Designing a minibinder against a CYTH domain-containing protein from Pentatominae

The site on this CYTH domain-containing protein from Pentatominae poses a mixed chemical problem. Greasy side chains lie among charged residues and loops with exposed backbone, so a binder has to cover nonpolar surface while satisfying the polar groups beside it.

Target sequence: MSVNKRNIEIKACIKDITELLEKVKSHSDTKEEIIRQEDHFFNAIHGRLKLRILEDDKAQLICYERDDRAGPKLSKYSIALCEDAENMKTVLSTSLGIKGSVKKTRHLFFIKNTRIHVDEVENLGDFIEFEVVLDENQTEEDGKTVAYDLMKLLGVHESDLICGAYMDMILSTKT

Starting binder, 75 residues: GKISEEELKIILNQVYLLLYQISKKNGLDEEQKFKVADNLADFYYNEEIVGAGYKDISKEEFKEAFFKYAEKENQ

Modelled complex:
Amino acid sequence: MSVNKRNIEIKACIKDITELLEKVKSHSDTKEEIIRQEDHFFNAIHGRLKLRILEDDKAQLICYERDDRAGPKLSKYSIALCEDAENMKTVLSTSLGIKGSVKKTRHLFFIKNTRIHVDEVENLGDFIEFEVVLDENQTEEDGKTVAYDLMKLLGVHESDLICGAYMDMILSTKT
Amino acid sequence: GKISEEELKIILNQVYLLLYQISKKNGLDEEQKFKVADNLADFYYNEEIVGAGYKDISKEEFKEAFFKYAEKENQ
Repeated sequence: MSVNKRNIEIKACIKDITELLEKVKSHSDTKEEIIRQEDHFFNAIHGRLKLRILEDDKAQLICYERDDRAGPKLSKYSIALCEDAENMKTVLSTSLGIKGSVKKTRHLFFIKNTRIHVDEVENLGDFIEFEVVLDENQTEEDGKTVAYDLMKLLGVHESDLICGAYMDMILSTKT
Repeated sequence: GKISEEELKIILNQVYLLLYQISKKNGLDEEQKFKVADNLADFYYNEEIVGAGYKDISKEEFKEAFFKYAEKENQ
């Protein structure tokens, strides 16, 4: 019953988000979905600890071992649902100290087998991510071809490609 | 391993792109840009040089290369 998915992923900086969103919308198979995400990261003795704020004063408290950078899947994580997000944030901040926060508005689209994120990340700027989901008959090279074709279609240049998780970029901005 | 000039240039360009975008987004002055650049270079050195197993460039050499790269790109 388990499905083994393989993905080709890219991330790039965006110079003109308005122009890019118009292009993505004109090619998208789905209506735009807008998702607001707010993650707070705390100091931890082991691994990484974050509180992801949800609707209605709820949150997910997430502990994991791996850096979110470069897309390796988490090999070990635990999630606890929290009913009092604001007080949980205060408790954790007071006891552990806050490392930083990532606040973003994510515009979600799908073009065929590709999940597209256009992210407005507070204090970092604007980014586009592709996640090309390979079926069992596609090779990694097939997926790279899809990604490059979408880059051309959407005006994303190879010279705009970057790597790294938003939290690590946020930490770099602290003076 | 040893890092090629072309591999190094790709990494330096990523640092430069992020610095440019962050600087523009936040209206950073020159002192602030330098601090962010230093922090970004530290992060990228640890991840893309040390993390990739390159052993032929120090952090100081990497940062010097970045500031030369950035100076050239700003012209």

The binder meets the site with its first and second helices. Each variant is compared with the reference, meaning the best design so far. All structures and binding outcomes here come from computer prediction, not from measurement.

1. Histidine goes in place of Gln21, a first-helix residue that touches the target's Cys13 and Gly125 and hydrogen bonds to the backbone of Leu124 and Asp126. Following this replacement, the binder is predicted to bind more weakly, and it has no reliable pose. A rigid ring probably cannot reach the backbone groups the way glutamine's flexible amide does.

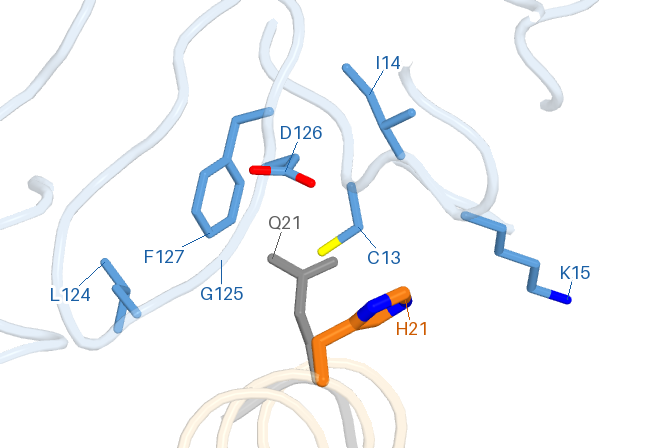
Histidine in place of Gln21 near target Cys13, Leu124, Gly125 and Asp126, with the old side chain gray, the new one orange and target residues blue. Dashes in these pictures mark polar contacts in a single prediction; some don't hold up in repeat predictions, and the text doesn't count them.

2. Arginine goes in place of Leu18, which rests on the target's Phe127, Ile162 and Met169 from the first helix. The replacement greatly weakens predicted binding. No dependable complex emerges, plausibly because burying a charge in this greasy patch is costly.

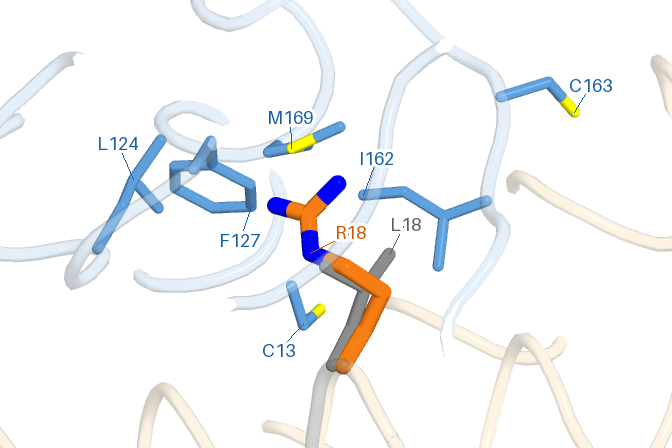
Arginine in place of Leu18, laid onto the earlier design's pose near target Phe127, Ile162 and Met169.

3. Leucine goes in place of Lys25, further along the first helix against the target's Asn123 and Gly125. The calculation predicts stronger binding, and this becomes the reference. Leu25 touches Asn123 and Leu124, suggesting that a nonpolar side chain suits this spot. Elsewhere, the binder's Gln14 gains a hydrogen bond to the Cys163 backbone and its Val36 reaches Thr173, while Leu18 loses Ile162 and Gln21 loses Cys13.

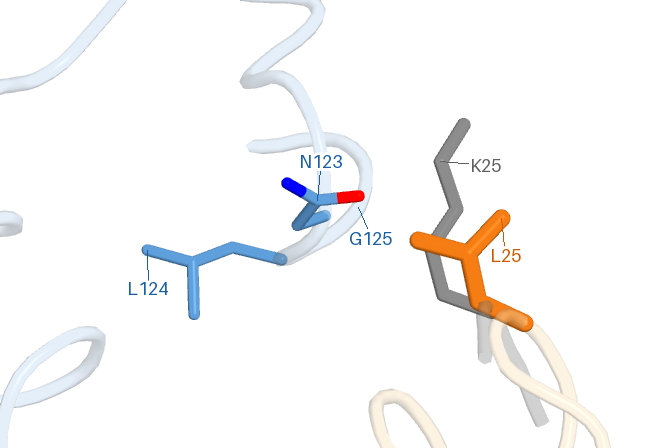
Leucine in place of Lys25 beside target Asn123, Leu124 and Gly125.

4. Isoleucine goes in place of Leu18, which now contacts the target's Phe127 and Met169. This is a predicted loss for binding. Ile18 keeps those partners and adds Ile162, while the binder's Val36 leaves Thr173. The contacts do not clearly explain the loss, though branching next to the backbone may fit this patch less well.

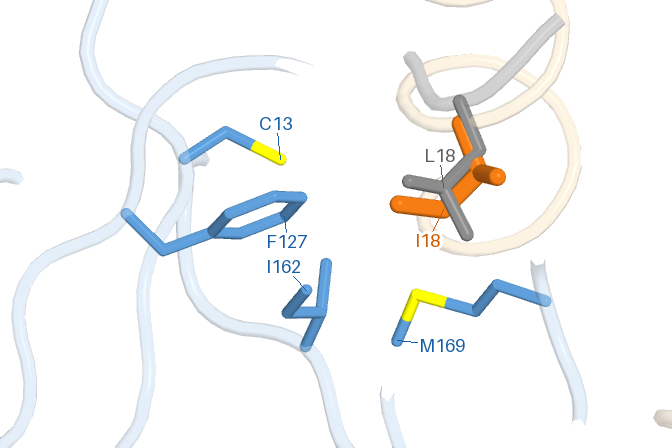
Isoleucine in place of Leu18 among target Phe127, Ile162 and Met169.

5. Asparagine goes in place of Leu25, which lies against the target's Asn123 and Leu124. With this replacement, the binder is expected to bind much more weakly. Asn25 keeps only Leu124. Other contacts shift, with Gln14 losing its bond to the Cys163 backbone and Val36 losing Thr173. The two side chains are similar in size, so polarity is the likely problem.

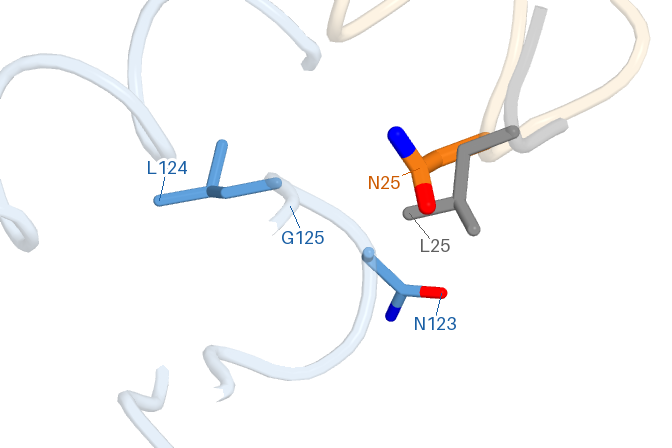
Asparagine in place of Leu25 beside target Asn123, Leu124 and Gly125.

6. Phenylalanine goes in place of Asn13, and isoleucine in place of Leu18. Asn13, in the first helix, hydrogen bonds to the target's Ser159 backbone, while Leu18 touches Phe127 and Met169. Together they sharply weaken modelled binding, and the placement becomes uncertain. Isoleucine alone costs less, so phenylalanine probably adds harm, its ring being bulky and unable to make that bond.

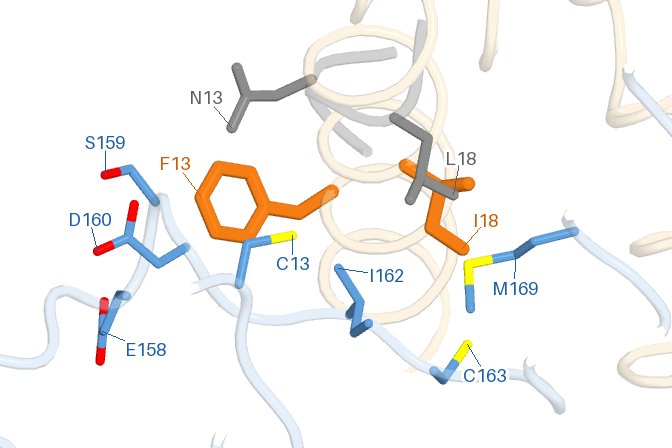
Phenylalanine in place of Asn13 and isoleucine in place of Leu18, near target Ser159, Ile162 and Met169.

7. Arginine goes in place of Glu47 on the second helix. This glutamate pairs with the target's Arg69 in the starting design, but in the reference it sits against the like-charged Asp68. The calculation predicts much weaker binding, with no trustworthy pose. Reversing the charge looks attractive on paper, but the target's Arg48 and Arg69 are also nearby and may repel it.

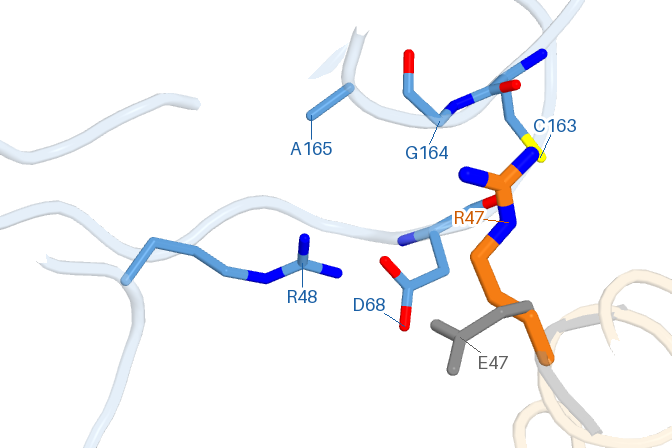
Arginine in place of Glu47, laid onto the earlier design's pose near target Arg48, Asp68 and Cys163.

8. Histidine goes in place of Asn13, the hydrogen-bond partner of the target's Ser159 backbone. This is a loss for predicted binding. His13 keeps the bond, but Gln14 loses its own to Cys163 and Val36 leaves Thr173, while the first helix picks up Leu161, Cys13 and Ile162 on the target. The larger ring may shift how the binder sits.

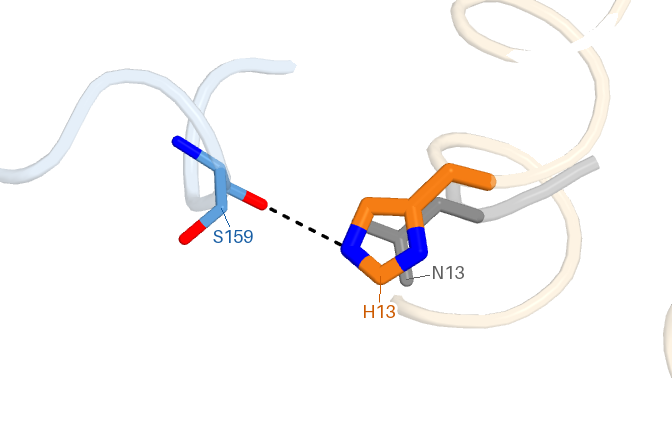
Histidine in place of Asn13 beside target Ser159.

9. Arginine goes in place of the binder's Glu48, which touches the target's Cys163 from the second helix. Following this replacement, the binder is predicted to bind about as strongly as before, so the reference stays. The arginine still touches Cys163, and Gln14 switches its backbone partner from Cys163 to Leu161. Charge seems to matter little here in this design.

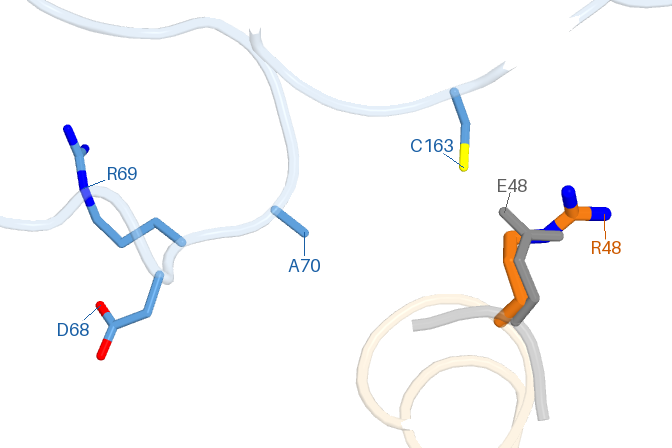
Arginine in place of Glu48 near target Asp68, Arg69 and Cys163.

10. Glutamate goes in place of Leu17, and isoleucine in place of Leu18. These neighbors rest on the target's Asp160 and on Phe127 and Met169, respectively. The pair severely weakens predicted binding and leaves no convincing pose. The loss exceeds that from isoleucine alone, possibly because Glu17 brings a negative charge up against Asp160.

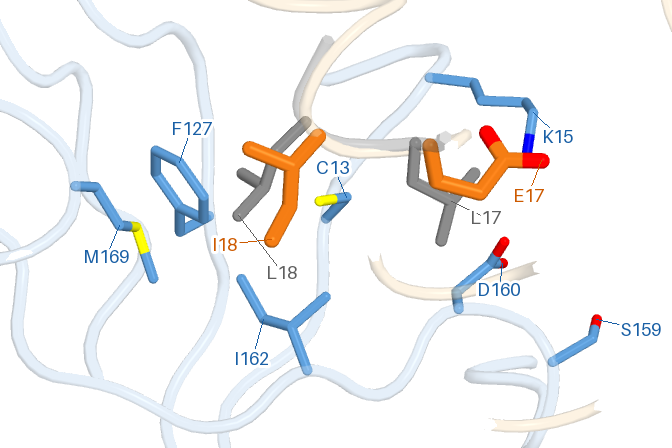
Glutamate in place of Leu17 and isoleucine in place of Leu18, laid onto the earlier design's pose near target Phe127, Asp160 and Met169.

11. Asparagine goes in place of Gln14, a first-helix residue that lies on the target's Ile162 and hydrogen bonds to the Cys163 backbone. The model predicts far weaker binding and cannot place the binder with confidence. The amide is the same but sits one carbon closer to the helix, which suggests that reach matters.

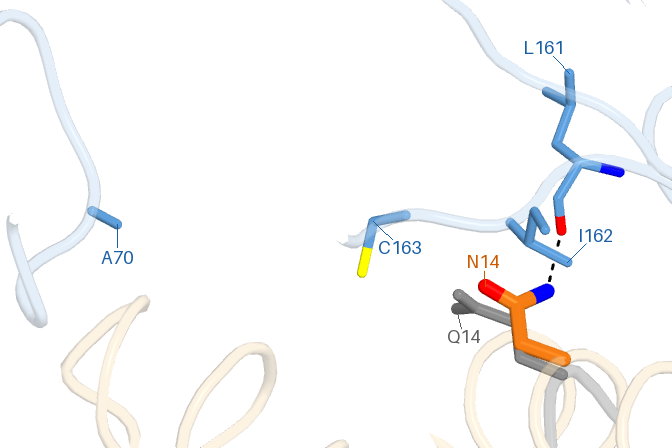
Asparagine in place of Gln14 near target Leu161, Ile162 and Cys163.

12. Tyrosine goes in place of Glu47, the acid next to the target's Asp68. This is a large predicted loss for binding, without a reliable pose. Removing the like charge is apparently not enough, and a broad, stiff ring may not fit here.

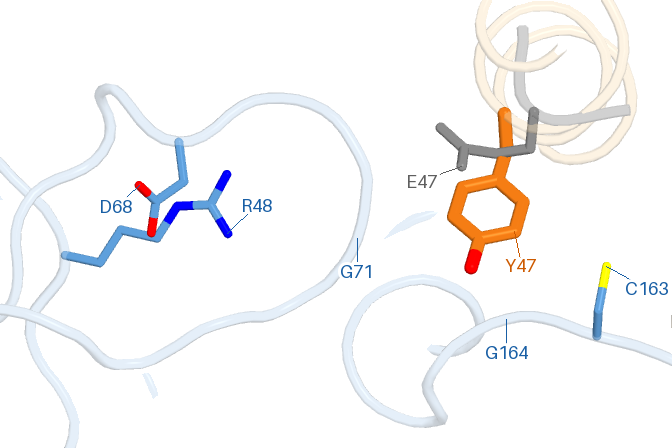
Tyrosine in place of Glu47 near target Arg48, Asp68, Cys163 and Gly164.

13. Glutamine goes in place of both Leu18 and Ala52. Leu18 contacts the target's Phe127 and Met169, whereas Ala52, in the second helix, has no consistent partner. After these replacements, the binder is expected to bind far more weakly, and its position is unresolved. A polar amide in the greasy patch is the likelier cause, though neither replacement is tested alone.

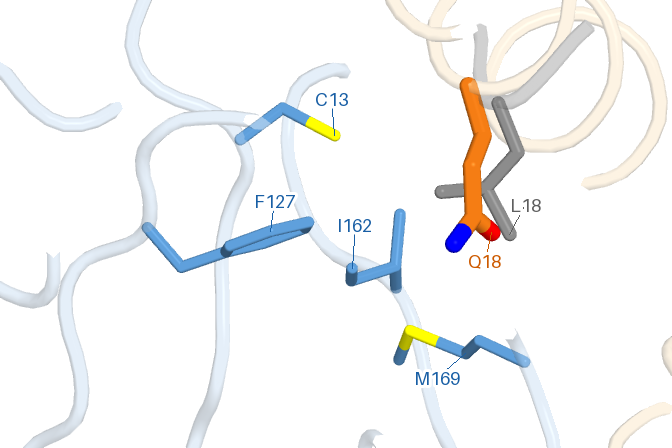
Glutamine in place of Leu18 among target Phe127, Ile162 and Met169.

14. Tyrosine goes in place of Phe43, and methionine in place of Glu47. On the second helix, Phe43 lies over the target's Gly164 and Asp168, and Glu47 adjoins Asp68. The pair greatly improves predicted binding and becomes the reference, retaining Leu25. Tyr43 keeps the ring's contacts and adds a hydrogen bond to the Ala165 backbone. Met47 settles on Cys163 and Gly164, where a neutral, flexible chain plausibly fits while avoiding repulsion. Either or both could account for the gain.

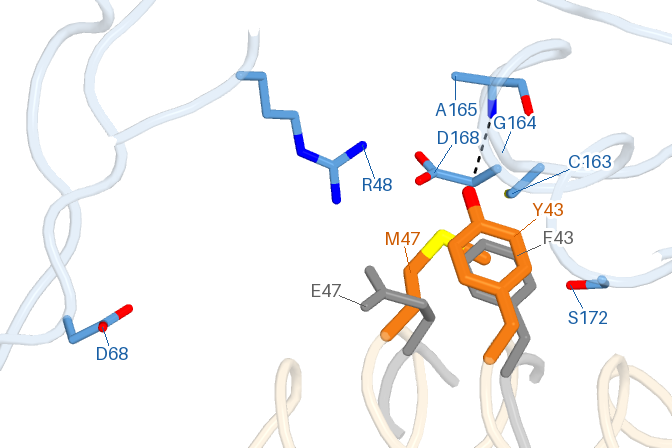
Tyrosine in place of Phe43 and methionine in place of Glu47, near target Asp68, Cys163, Gly164, Ala165 and Asp168.

15. Valine goes in place of Leu25, which contacts the target's Asn123 and Leu124. The calculation predicts stronger binding, making this the reference. Val25 touches only Asn123, but the binder's Gln21 regains a hydrogen bond to the Asp126 backbone and Met47 reaches Arg69. A smaller nonpolar side chain may let the helices seat better.

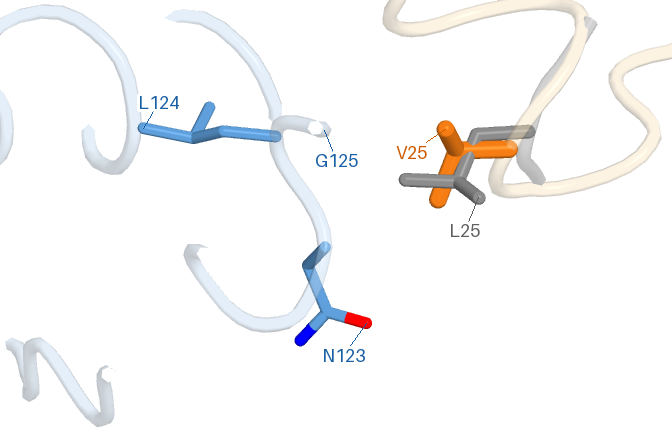
Valine in place of Leu25 beside target Asn123, Leu124 and Gly125.

16. Lysine goes in place of Val25, and threonine in place of Met47. Val25 touches the target's Asn123, and Met47 spans Arg69, Cys163 and Gly164. The combination is a major loss for predicted binding. Lys25 still meets Asn123, but Thr47 has no lasting contact and is probably too short. Lysine also trails leucine in variant 3, so both replacements may contribute.

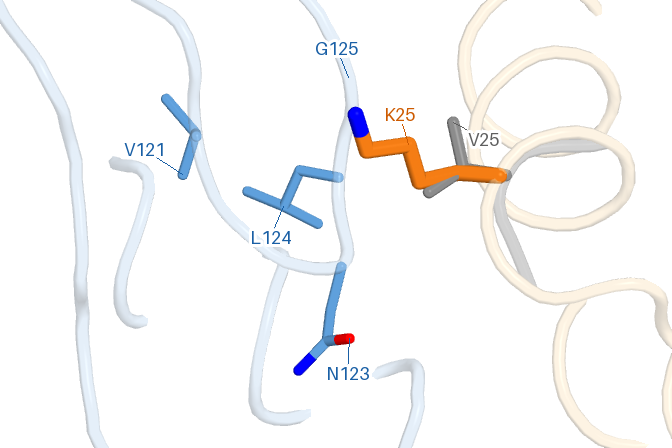
Lysine in place of Val25 near target Asn123, Leu124 and Gly125.

The best design overall is variant 15, which differs from the start by Val25, Tyr43 and Met47. It is predicted to bind far more strongly than the starting design, with a confidently modelled interface.

Final sequence: GKISEEELKIILNQVYLLLYQISKVNGLDEEQKFKVADNLADYYYNMEIVGAGYKDISKEEFKEAFFKYAEKENQ

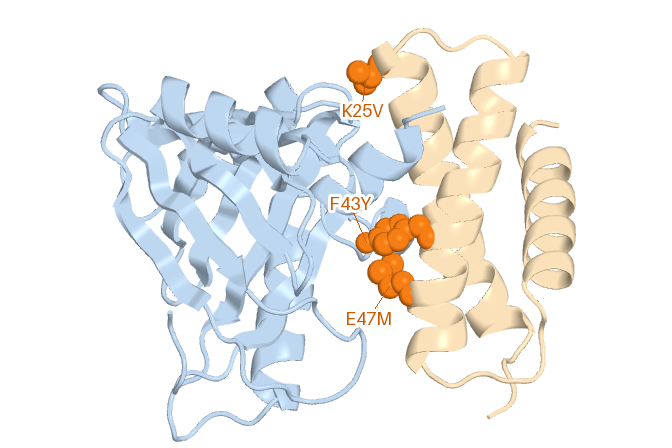
The final complex, with the target pale blue, the binder pale orange and the side chains that differ from the start as orange spheres.

For this target, the predictions favor a nonpolar center surrounded by hydrogen bonds to backbone. On the binder's first helix, that means leucine at 18 against the target's Phe127, Ile162 and Met169, leucine at 17 over Asp160, and a small nonpolar residue such as valine at 25. Asn13, Gln14 and Gln21 supply amides of suitable length for the target backbone at Ser159, Cys163 and Leu124/Asp126, respectively.

On the second helix, they favor tyrosine at 43 together with methionine at 47, covering the target from Cys163 to Ala165. Position 48 tolerates either charge in the one comparison made, although Glu48 pairs with the target's Arg69 in the final model. The binder's Ile22, Asn26, Lys35, Val36, Asn39, Leu40 and Tyr44 also make contacts but are never varied.

The predictions argue against polar or charged residues at 18 and 25, isoleucine at 18, rings at 13 and 21, a shorter amide at 14, and arginine or tyrosine at 47. Glutamate at 17 and threonine at 47 also look unfavorable, though each appears only alongside another replacement.